# Side-chain chemistry of a minibinder against a VOC domain-containing protein

A binder at this site on a VOC domain-containing protein has to cover aromatic and aliphatic side chains while also accommodating acidic residues and exposed backbone. The nonpolar surface offers packing, but any polar group that loses its water in the process needs a new partner. This run varied an 89-residue helical minibinder against that mixed surface.

Target sequence: MTSTVLTTDALYHTGLVVPDVAEATARLSAAAGYTWTQPVEATLTVATPDGEFEVPFRFVYSLQAPHLEVVQEVPGTVWAVRTSGAAHHLGYWVDDLPAAARQLEDAGYRLEAWPAGESLTTFAYFIDDSGVRIEIVDRAMFPDWAGFLEAMSA

Starting binder sequence: SLSEIVEEALEDLKKGSKMSLREKIDLLQTLIYALGREPEKSEKGYDQLKRLLDVLKEVVEENAKKYGPSIYLMFAVQAGENVVEKYRQ

A model of the two together, with the target as the first chain:
Amino acid sequence: MTSTVLTTDALYHTGLVVPDVAEATARLSAAAGYTWTQPVEATLTVATPDGEFEVPFRFVYSLQAPHLEVVQEVPGTVWAVRTSGAAHHLGYWVDDLPAAARQLEDAGYRLEAWPAGESLTTFAYFIDDSGVRIEIVDRAMFPDWAGFLEAMSA
Amino acid sequence: SLSEIVEEALEDLKKGSKMSLREKIDLLQTLIYALGREPEKSEKGYDQLKRLLDVLKEVVEENAKKYGPSIYLMFAVQAGENVVEKYRQ
């Protein structure tokens, strides 16, 4: 590959899916000094190869880089708690989401989840046969990432 | 000045701008956060923030009608509301 739309410096967060966001973030704060945004909540219809599901998202981002995203589990969806305790996904900024999606597919990743009914896809989840999950997020949704984090801080 | 830039942006958005949805979102969020960071708060800045937030809500509503709801645009509105609330603290 001579040109890629995913770059190592675009990796901006590691996602964790947990049974209880308040408990998990409290432990991470105690262990490592993380501070967090206010909870971000929204219910969104998410498309998958198996159909469409309403997902009541609830999550926080760490204020400190490299960022953690701690997501409330939603059983029966992509956002289910993993029994291994492993990280859930790696999150990358992209400037051209369709191109990044094609690159991931060419590399052996499969599209796993995306917003339903959007002609302008703002995020997508991909997974490979090894269980490595990648989220790509359209950078235009966060033109000032630091400003967003500051606005959402307690 | 930031105040003049904000007024020009608000006028451009009123005139049936040629900006894409993505460009409008970028501009609105950038200006909202920039005003929120100003060390000296003012009634003019507060008024400008409220006007920017109103336009952002309109753009998000327009997006939802055309393309369906977007979780990141819901976040943008939440963040904008927080900036307005914190401005008067």
């Amino acid at each position: 590959m001579t040109s890629t739309v995913l770059t190592t410096d675009a990796l901006y967060h590691t996602g964790l899916v947990v049974p209880d966001v308040a408990e998990a973030t409290a432990r991470l704060s105690a262990a490592a000094g993380y501070t967090w945004t206010q909870p971000v909540e929204a219910t969104l219809t998410v498309a998958t190869p198996d159909g469409e599901f309403e997902v009541p998202f609830r999550f926080v981002y760490s204020l400190q880089a490299p960022h953690l995203e701690v997501v409330q589990e939603v059983p029966g969806t992509v956002w289910a708690v993993r029994t291994s305790g492993a990280a859930h996904h790696l999150g990358y900024w992209v400037d051209d989401l369709p191109a990044a999606a094609r690159q991931l597919e060419d590399a052996g990743y499969r599209l796993e989840a995306w917003p339903a009914g959007e002609s302008l896809t703002t995020f997508a989840y991909f997974i490979d046969d090894s269980g490595v999950r990648i989220e790509i997020v359209d950078r235009a949704m966060f033109p000032d990432w630091a400003g967003f984090l500051e606005a959402m801080s307690a | 000045s930031l105040s003049e830039i904000v007024e020009e942006a608000l006028e451009d958005l009123k005139k049936g701008s040629k900006m894409s949805l993505r460009e409008k979102i970028d501009l609105l969020q950038t200006l909202i956060y920039a005003l929120g960071r100003e060390p000296e708060k003012s009634e003019k800045g507060y008024d400008q923030l409220k006007r920017l937030l109103d336009v952002l809500k309109e753009v998000v509503e327009e997006n939802a009608k055309k393309y369906g709801p977007s979780i990141y645009l819901m976040f943008a509105v939440q963040a904008g509301e927080n900036v307005v609330e914190k401005y008067r603290q």

At the start, binder helix 4 ran from the target's strands, around Phe57 and Phe59, to the target helix bearing Phe148 and Met152. Binder helix 2 lay along the target stretch from Asp138 to Glu150. Each trial was made on the running best and compared with it. All structures and outcomes here are computational predictions, untested by experiment.

## Trial 1: K86R

K86R, in binder helix 4, left predicted binding unchanged. Lys86 had hydrogen-bonded to the backbone of target Glu150, Ala151 and Ser153, and arginine did the same, dropping only an additional bond to Ser153. Either long, cationic donor seemed to suit this helix end. The starting design remained the running best.

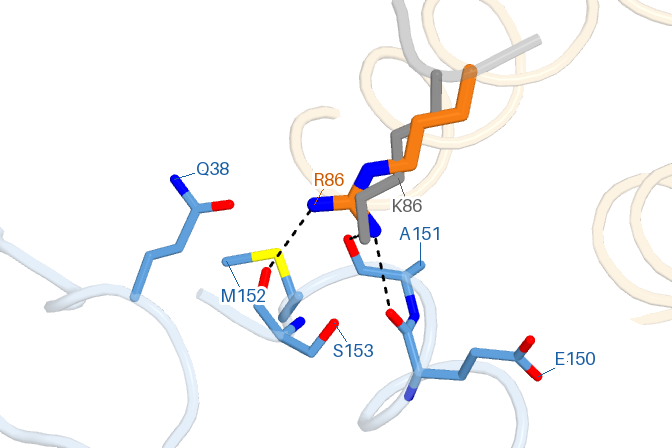
K86R near target Glu150, Ala151 and Ser153, with the old side chain in gray, the new one in orange and target residues in blue. Only one of the repeated predictions is pictured each time, with dashes for its possible hydrogen bonds; a bond that most other predictions lack is treated as absent in the text.

## Trial 2: Y67S

The helix 3 substitution Y67S was predicted to be harmless, with no gain, and was not kept. Tyr67 had rested against target Ser119 and shared a main-chain hydrogen bond with target Glu118, whereas serine only grazed Ser119. Elsewhere, binder Phe75 reached target Phe142 and binder Gln29 left target Pro143. The tyrosine's hold on this loop appeared dispensable.

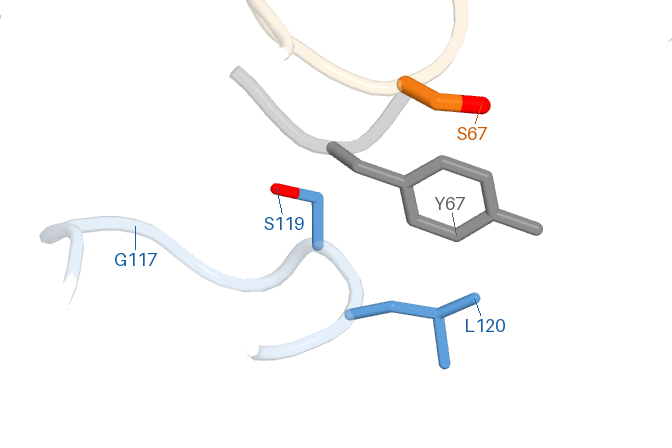
Y67S beside target Gly117, Ser119 and Leu120.

## Trial 3: Q29F and I71L

With Q29F in helix 2 and I71L in helix 4, the modelled interface deteriorated. Gln29 had packed against target Pro143, but phenylalanine found no lasting partner. Ile71 had fitted among target Ala42, Leu44, Phe57 and Phe123, of which leucine retained only Leu44. Moving the side chain's branch point may have spoiled that fit, although either substitution could have caused the loss. Both were dropped.

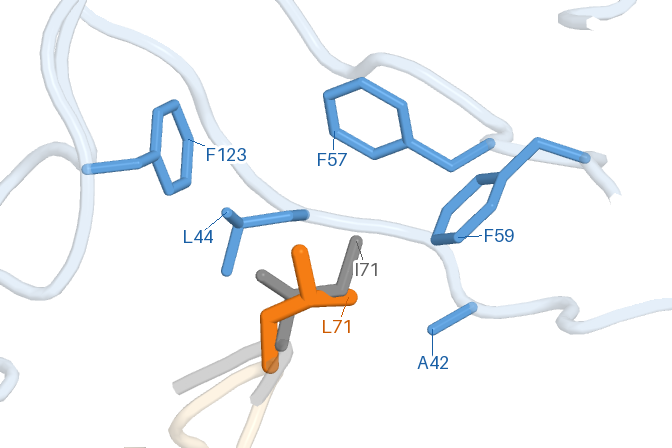
I71L among target Ala42, Leu44, Phe57, Phe59 and Phe123.

## Trial 4: Q48F

Predicted binding was unchanged by Q48F in helix 3. Neither glutamine nor phenylalanine made a persistent contact with the target, so the added hydrophobic surface presumably had nothing to bury itself against across the interface. Gln48 stayed.

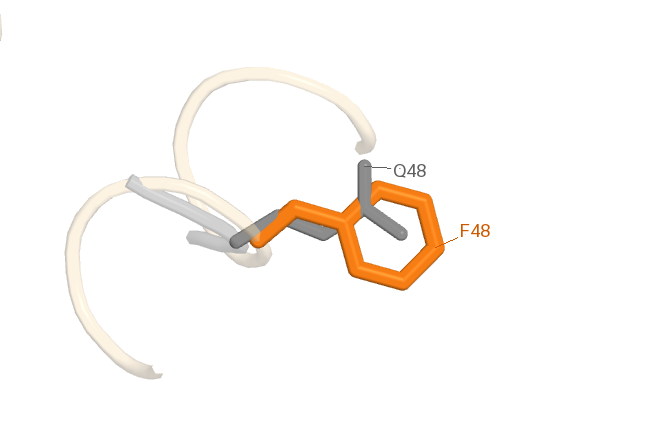
Q48F, with no target residue near enough to be drawn.

## Trial 5: D26A

D26A, in helix 2, improved the modelled interface and became part of the running best. Aspartate had packed against target Pro143, and alanine reached target Ala140 as well. Binder Arg22 gained packing against target Asp138 and a hydrogen bond to the backbone of target Asp95, while binder Ile71 picked up target Phe59. Binder Arg37 lost its salt bridge to target Glu150.

A carboxylate was probably a poor match for this small nonpolar patch. It is costly to strip of water, and the target's own Asp138 and Asp144 flanked the patch with like charge.

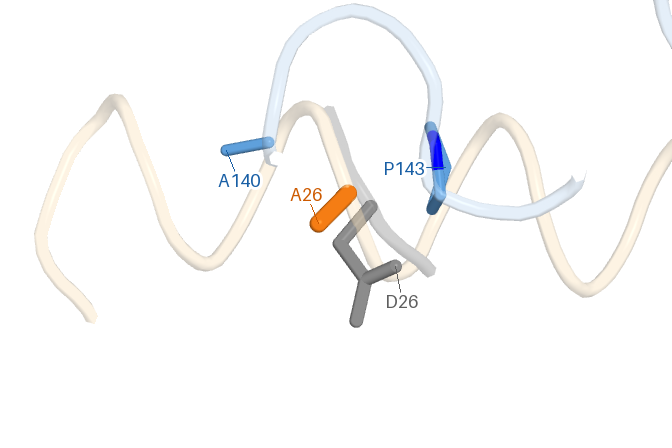
D26A against target Ala140 and Pro143.

## Trial 6: Y72H

Y72H, in helix 4, made no appreciable difference to predicted binding and was not adopted. Tyr72 had sat among target Phe123, Val137, Met141 and Phe142 while hydrogen-bonding to target Glu135. Histidine preserved that bond and all the packing except against Met141. A smaller ring with a polar edge could apparently do much the same job.

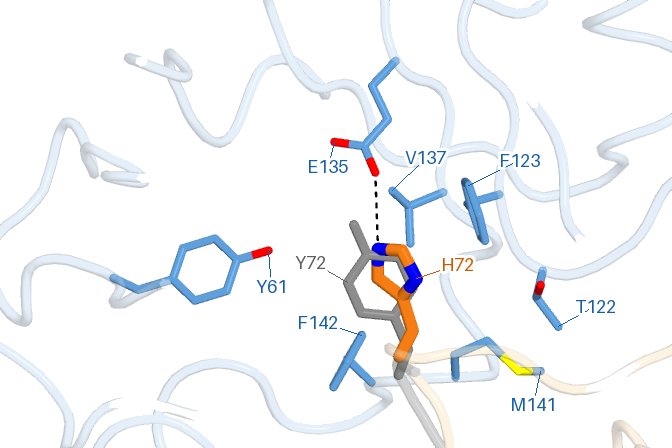
Y72H among target Phe123, Glu135, Val137, Met141 and Phe142.

## Trial 7: R37G

The variant carrying R37G in helix 2 was predicted to bind worse, so Arg37 was retained. Its salt bridge to target Asp144 disappeared with nothing in its place, and binder Arg22 stopped packing against target Asp138. Losing a positive charge at this acidic edge was a plausible cause, though glycine's flexibility may also have loosened the helix.

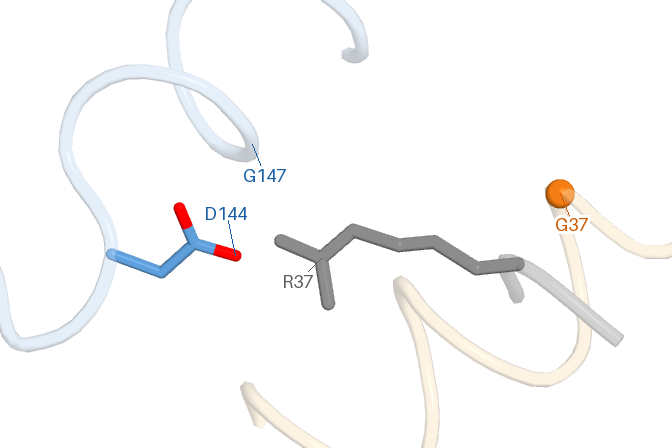
R37G near target Asp144 and Gly147.

## Trial 8: Y33W

Predicted binding was sharply reduced by Y33W in helix 2, and the substitution was rejected. Tyr33 had lain across target Asp144, Gly147 and Phe148. Tryptophan kept Gly147 and Phe148 but lost Asp144, and binder Arg22 gave up its bond to target Asp95 and its packing on target Asp138. A glycine lets a ring lie close against a helix, and the larger indole may have been unable to sit there without displacing the binder.

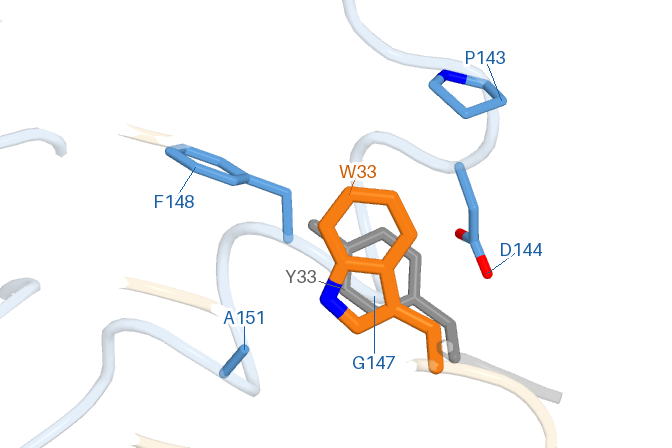
Y33W over target Asp144, Gly147 and Phe148.

## Trial 9: N82T

N82T, in helix 4, was predicted to be harmful and was set aside. Asn82 had hydrogen-bonded to target Gln38 and the backbone of target Ala151, whereas threonine merely brushed these and neighbouring Met152. Binder Arg22 also lost contacts, and gains elsewhere, including the bridge from binder Arg37 to target Glu150, did not compensate. The short, branched side chain probably could not span the gap as the amide had.

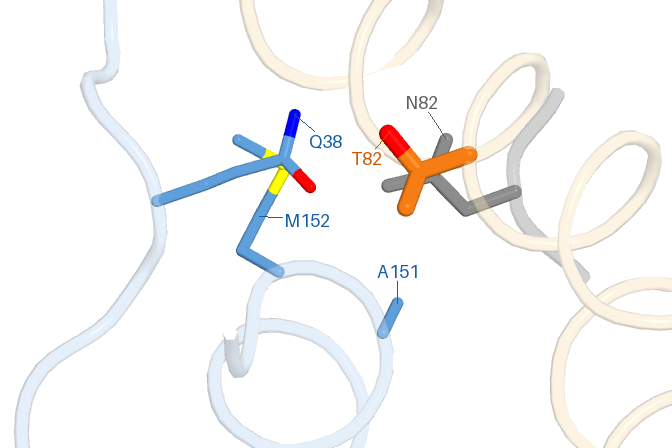
N82T beside target Gln38, Ala151 and Met152.

## Trial 10: A26F

With A26F in helix 2, predicted binding stayed about the same, and the running best kept Ala26. Phenylalanine packed against target Ala140 and Pro143, just as alanine had. Since a large ring was tolerated, the earlier benefit at this position more likely came from removing the carboxylate than from making room.

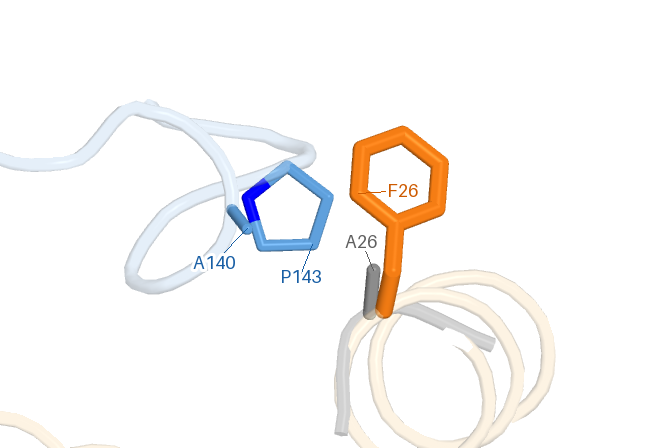
A26F against target Ala140 and Pro143.

## Trial 11: I71Y and N82S

Combining I71Y and N82S in helix 4 reduced predicted binding, and neither was carried forward. Tyr71 kept target Leu44, Phe57 and Phe59, exchanged Ala42 for Phe123, and added a backbone hydrogen bond with target Glu118. Ser82 still bonded to the backbone of target Ala151 but no longer to Gln38. Binder Arg22 and Gln29 also lost bonds to the target backbone. The missing Gln38 bond echoed N82T, but its cost could not be separated from the effect of the tyrosine.

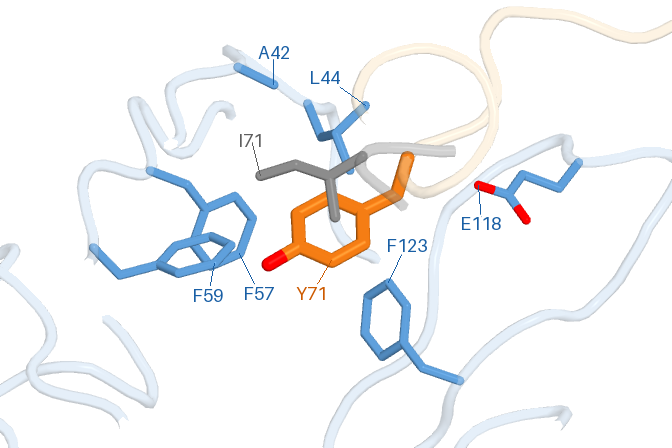
I71Y among target Leu44, Phe57, Phe59, Glu118 and Phe123.

## Trial 12: Y33A

Y33A made the modelled interface deteriorate severely, so Tyr33 stayed. Alanine left target Gly147 and Phe148 and scarcely reached Asp144. Further along helix 2, binder Arg22 lost contacts with target Asp95, Asp138 and Ala140, although binder Arg37 regained target Glu150. With both a larger and a smaller residue faring badly, this position appeared to depend on a ring of about tyrosine's dimensions.

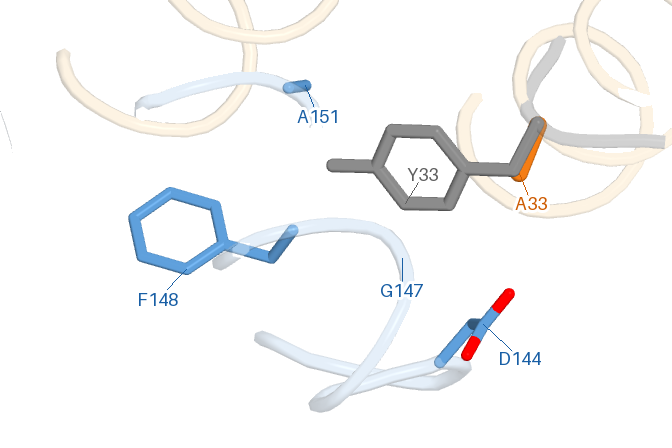
Y33A facing target Asp144, Gly147, Phe148 and Ala151.

## Trial 13: K86R

K86R, now on the design containing Ala26, was again predicted to be neutral. Lysine and arginine both hydrogen-bonded to the backbone of target Glu150, Ala151 and Ser153. The guanidinium group found no new partner, and Lys86 remained.

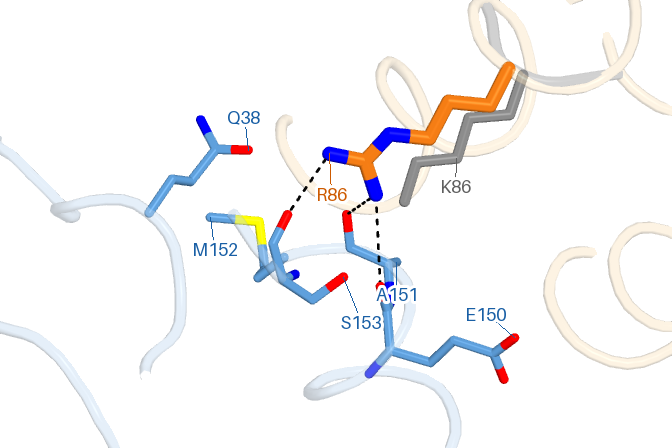
K86R alongside target Glu150, Ala151 and Ser153.

## Trial 14: F75A

The helix 4 substitution F75A was predicted to be helpful and joined D26A in the running best. Phe75 had packed against target Val40, Phe59 and Phe148. Alanine still touched Val40 and Phe148, while binder Tyr72 took over the contact with Phe59. The phenyl ring may have overfilled a space already lined with target aromatics, so that a methyl group let its neighbours settle more comfortably.

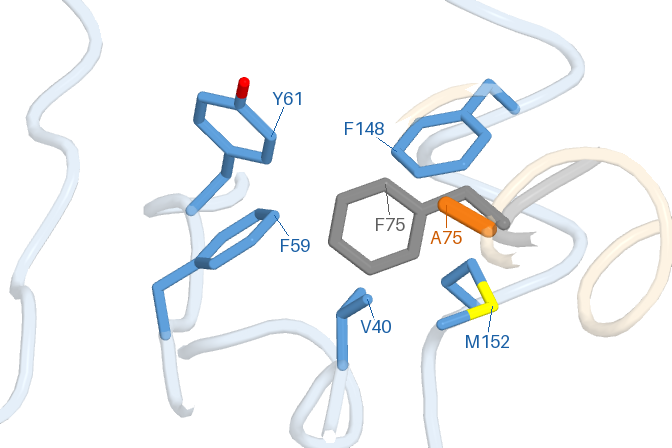
F75A among target Val40, Phe59 and Phe148.

## Trial 15: A26L and Y33W

The helix 2 pair A26L and Y33W gave a design predicted to bind far worse, which was discarded. Leu26 held target Pro143 but lost Ala140, and Trp33 kept target Asp144 and Gly147 while trading Phe148 for Ala151. Binder Arg22 and Gln29 lost hydrogen bonds to the target backbone, and binder Met74 left target Ala42. Tryptophan was the likelier cause, given its effect alone, but a contribution from leucine could not be excluded.

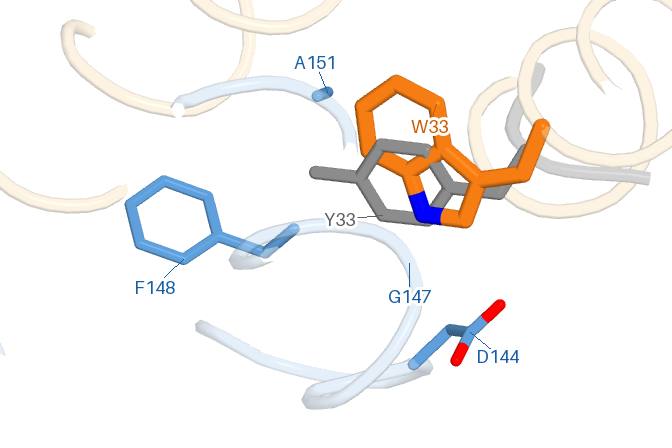
Y33W beside target Asp144, Gly147, Phe148 and Ala151.

## Trial 16: A79Y

A79Y, in helix 4, greatly reduced predicted binding and was not kept. Ala79 had nestled against target Phe148 and Met152. The tyrosine variant could not be placed reliably on the target, so there were no new contacts to interpret. The simplest inference was that a space suited to a methyl group could not take a phenol ring.

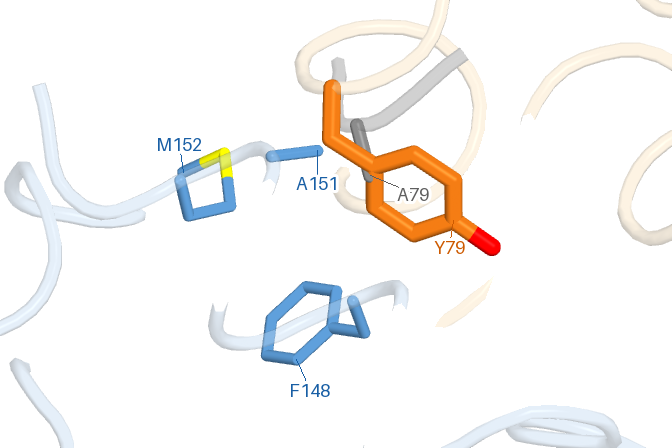
A79Y with target Phe148, Ala151 and Met152.

## Trial 17: N63Y and Y72F

Predicted binding improved with N63Y in helix 3 and Y72F in helix 4, and both entered the running best. Asn63 had made no stable contact, whereas tyrosine packed against target Thr122 and Met141. Phe72 lost the hydrogen bond to target Glu135 but stayed among target Phe59, Phe123, Val137, Met141 and Phe142. Binder Gln29, Pro69 and Met74 also shed contacts.

The new packing from helix 3 may have supplied the gain, or a plain phenyl ring may have better suited the largely nonpolar pocket. Neither substitution was tried alone, so the credit belonged to the pair.

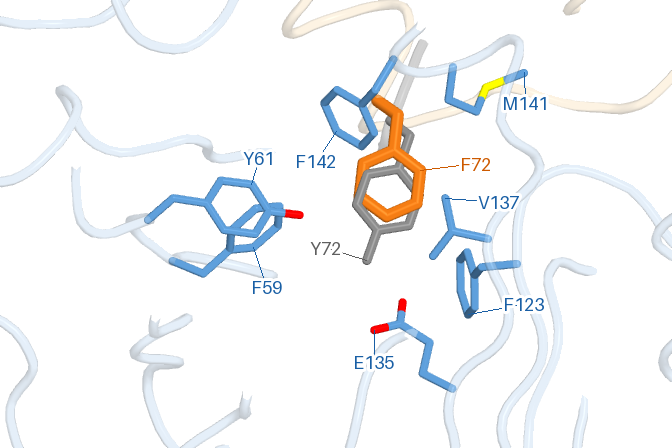
Y72F among target Phe59, Phe123, Glu135, Val137, Met141 and Phe142.

## Trial 18: I71A and F72L

Together, I71A and F72L in helix 4 were predicted to be harmful, leaving the running best as it was. Ile71 had by now covered target Val40, Ala42, Leu44, Phe57 and Phe59, and alanine reached only the phenylalanines. Leu72 lost target Phe123 and Met141 and picked up Thr122, which binder Tyr63 no longer touched. Shrinking these adjacent side chains probably left the hydrophobic surface underfilled, though their separate shares were unknown.

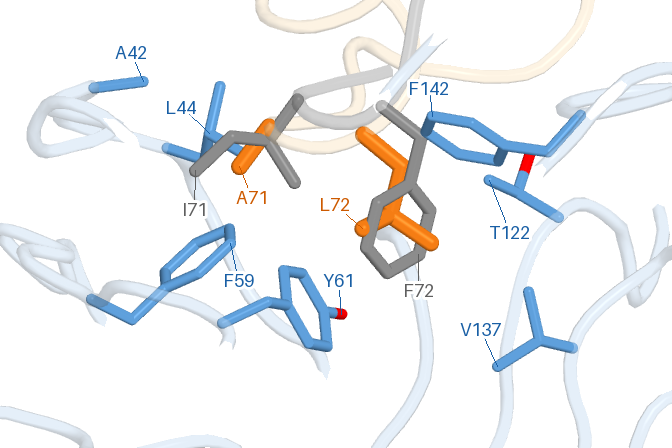
I71A and F72L near target Ala42, Leu44, Phe59, Thr122, Val137 and Phe142.

## The best design

The highest-ranked variant came from trial 17 and carried D26A, N63Y, Y72F and F75A. It was predicted to bind far better than the start, and its interface was modelled with confidence.

Final binder sequence: SLSEIVEEALEDLKKGSKMSLREKIALLQTLIYALGREPEKSEKGYDQLKRLLDVLKEVVEEYAKKYGPSIFLMAAVQAGENVVEKYRQ

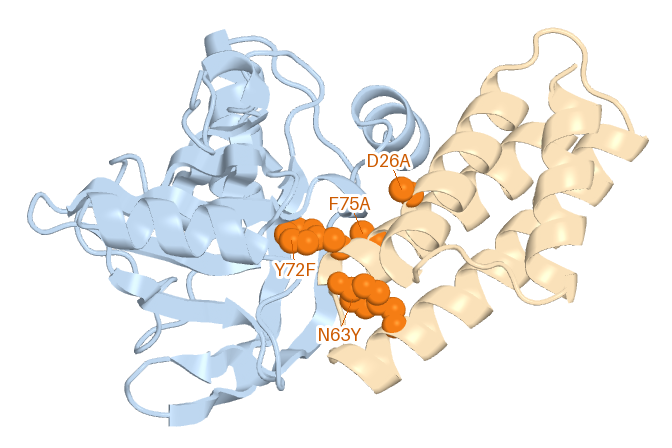
The whole final complex, with the target in pale blue, the binder in pale orange and the side chains from D26A, N63Y, Y72F and F75A as orange spheres.

## What this target wants from a binder

On binder helix 4, the predictions favored substantial hydrophobic side chains next to very small ones. Ile71 and an aromatic ring at 72 covered the target's strands, and the ring did not need a hydrogen bond to target Glu135. Every replacement of Ile71 lost ground, though always alongside another substitution. Alanine was preferred to the aromatic residues tried at 75 and especially 79, both facing target Phe148. Tyr63 on binder helix 3 extended the packing and was favored in combination with Phe72.

On binder helix 2, the strongest predicted preference was for Tyr33 over target Gly147, where both tryptophan and alanine were very costly. Binder position 26 did better with a nonpolar residue, either alanine or phenylalanine, than with aspartate.

At the polar edges, the models favored binder Arg37 opposite target Asp144, and binder Asn82 linking target Gln38 to the Ala151 backbone. Either lysine or arginine served at binder position 86. The predictions argued against shortening the polar side chains at 37 and 82, against an acid facing the target's Ala140 and Pro143, and against assuming that a larger hydrophobic residue would pack better.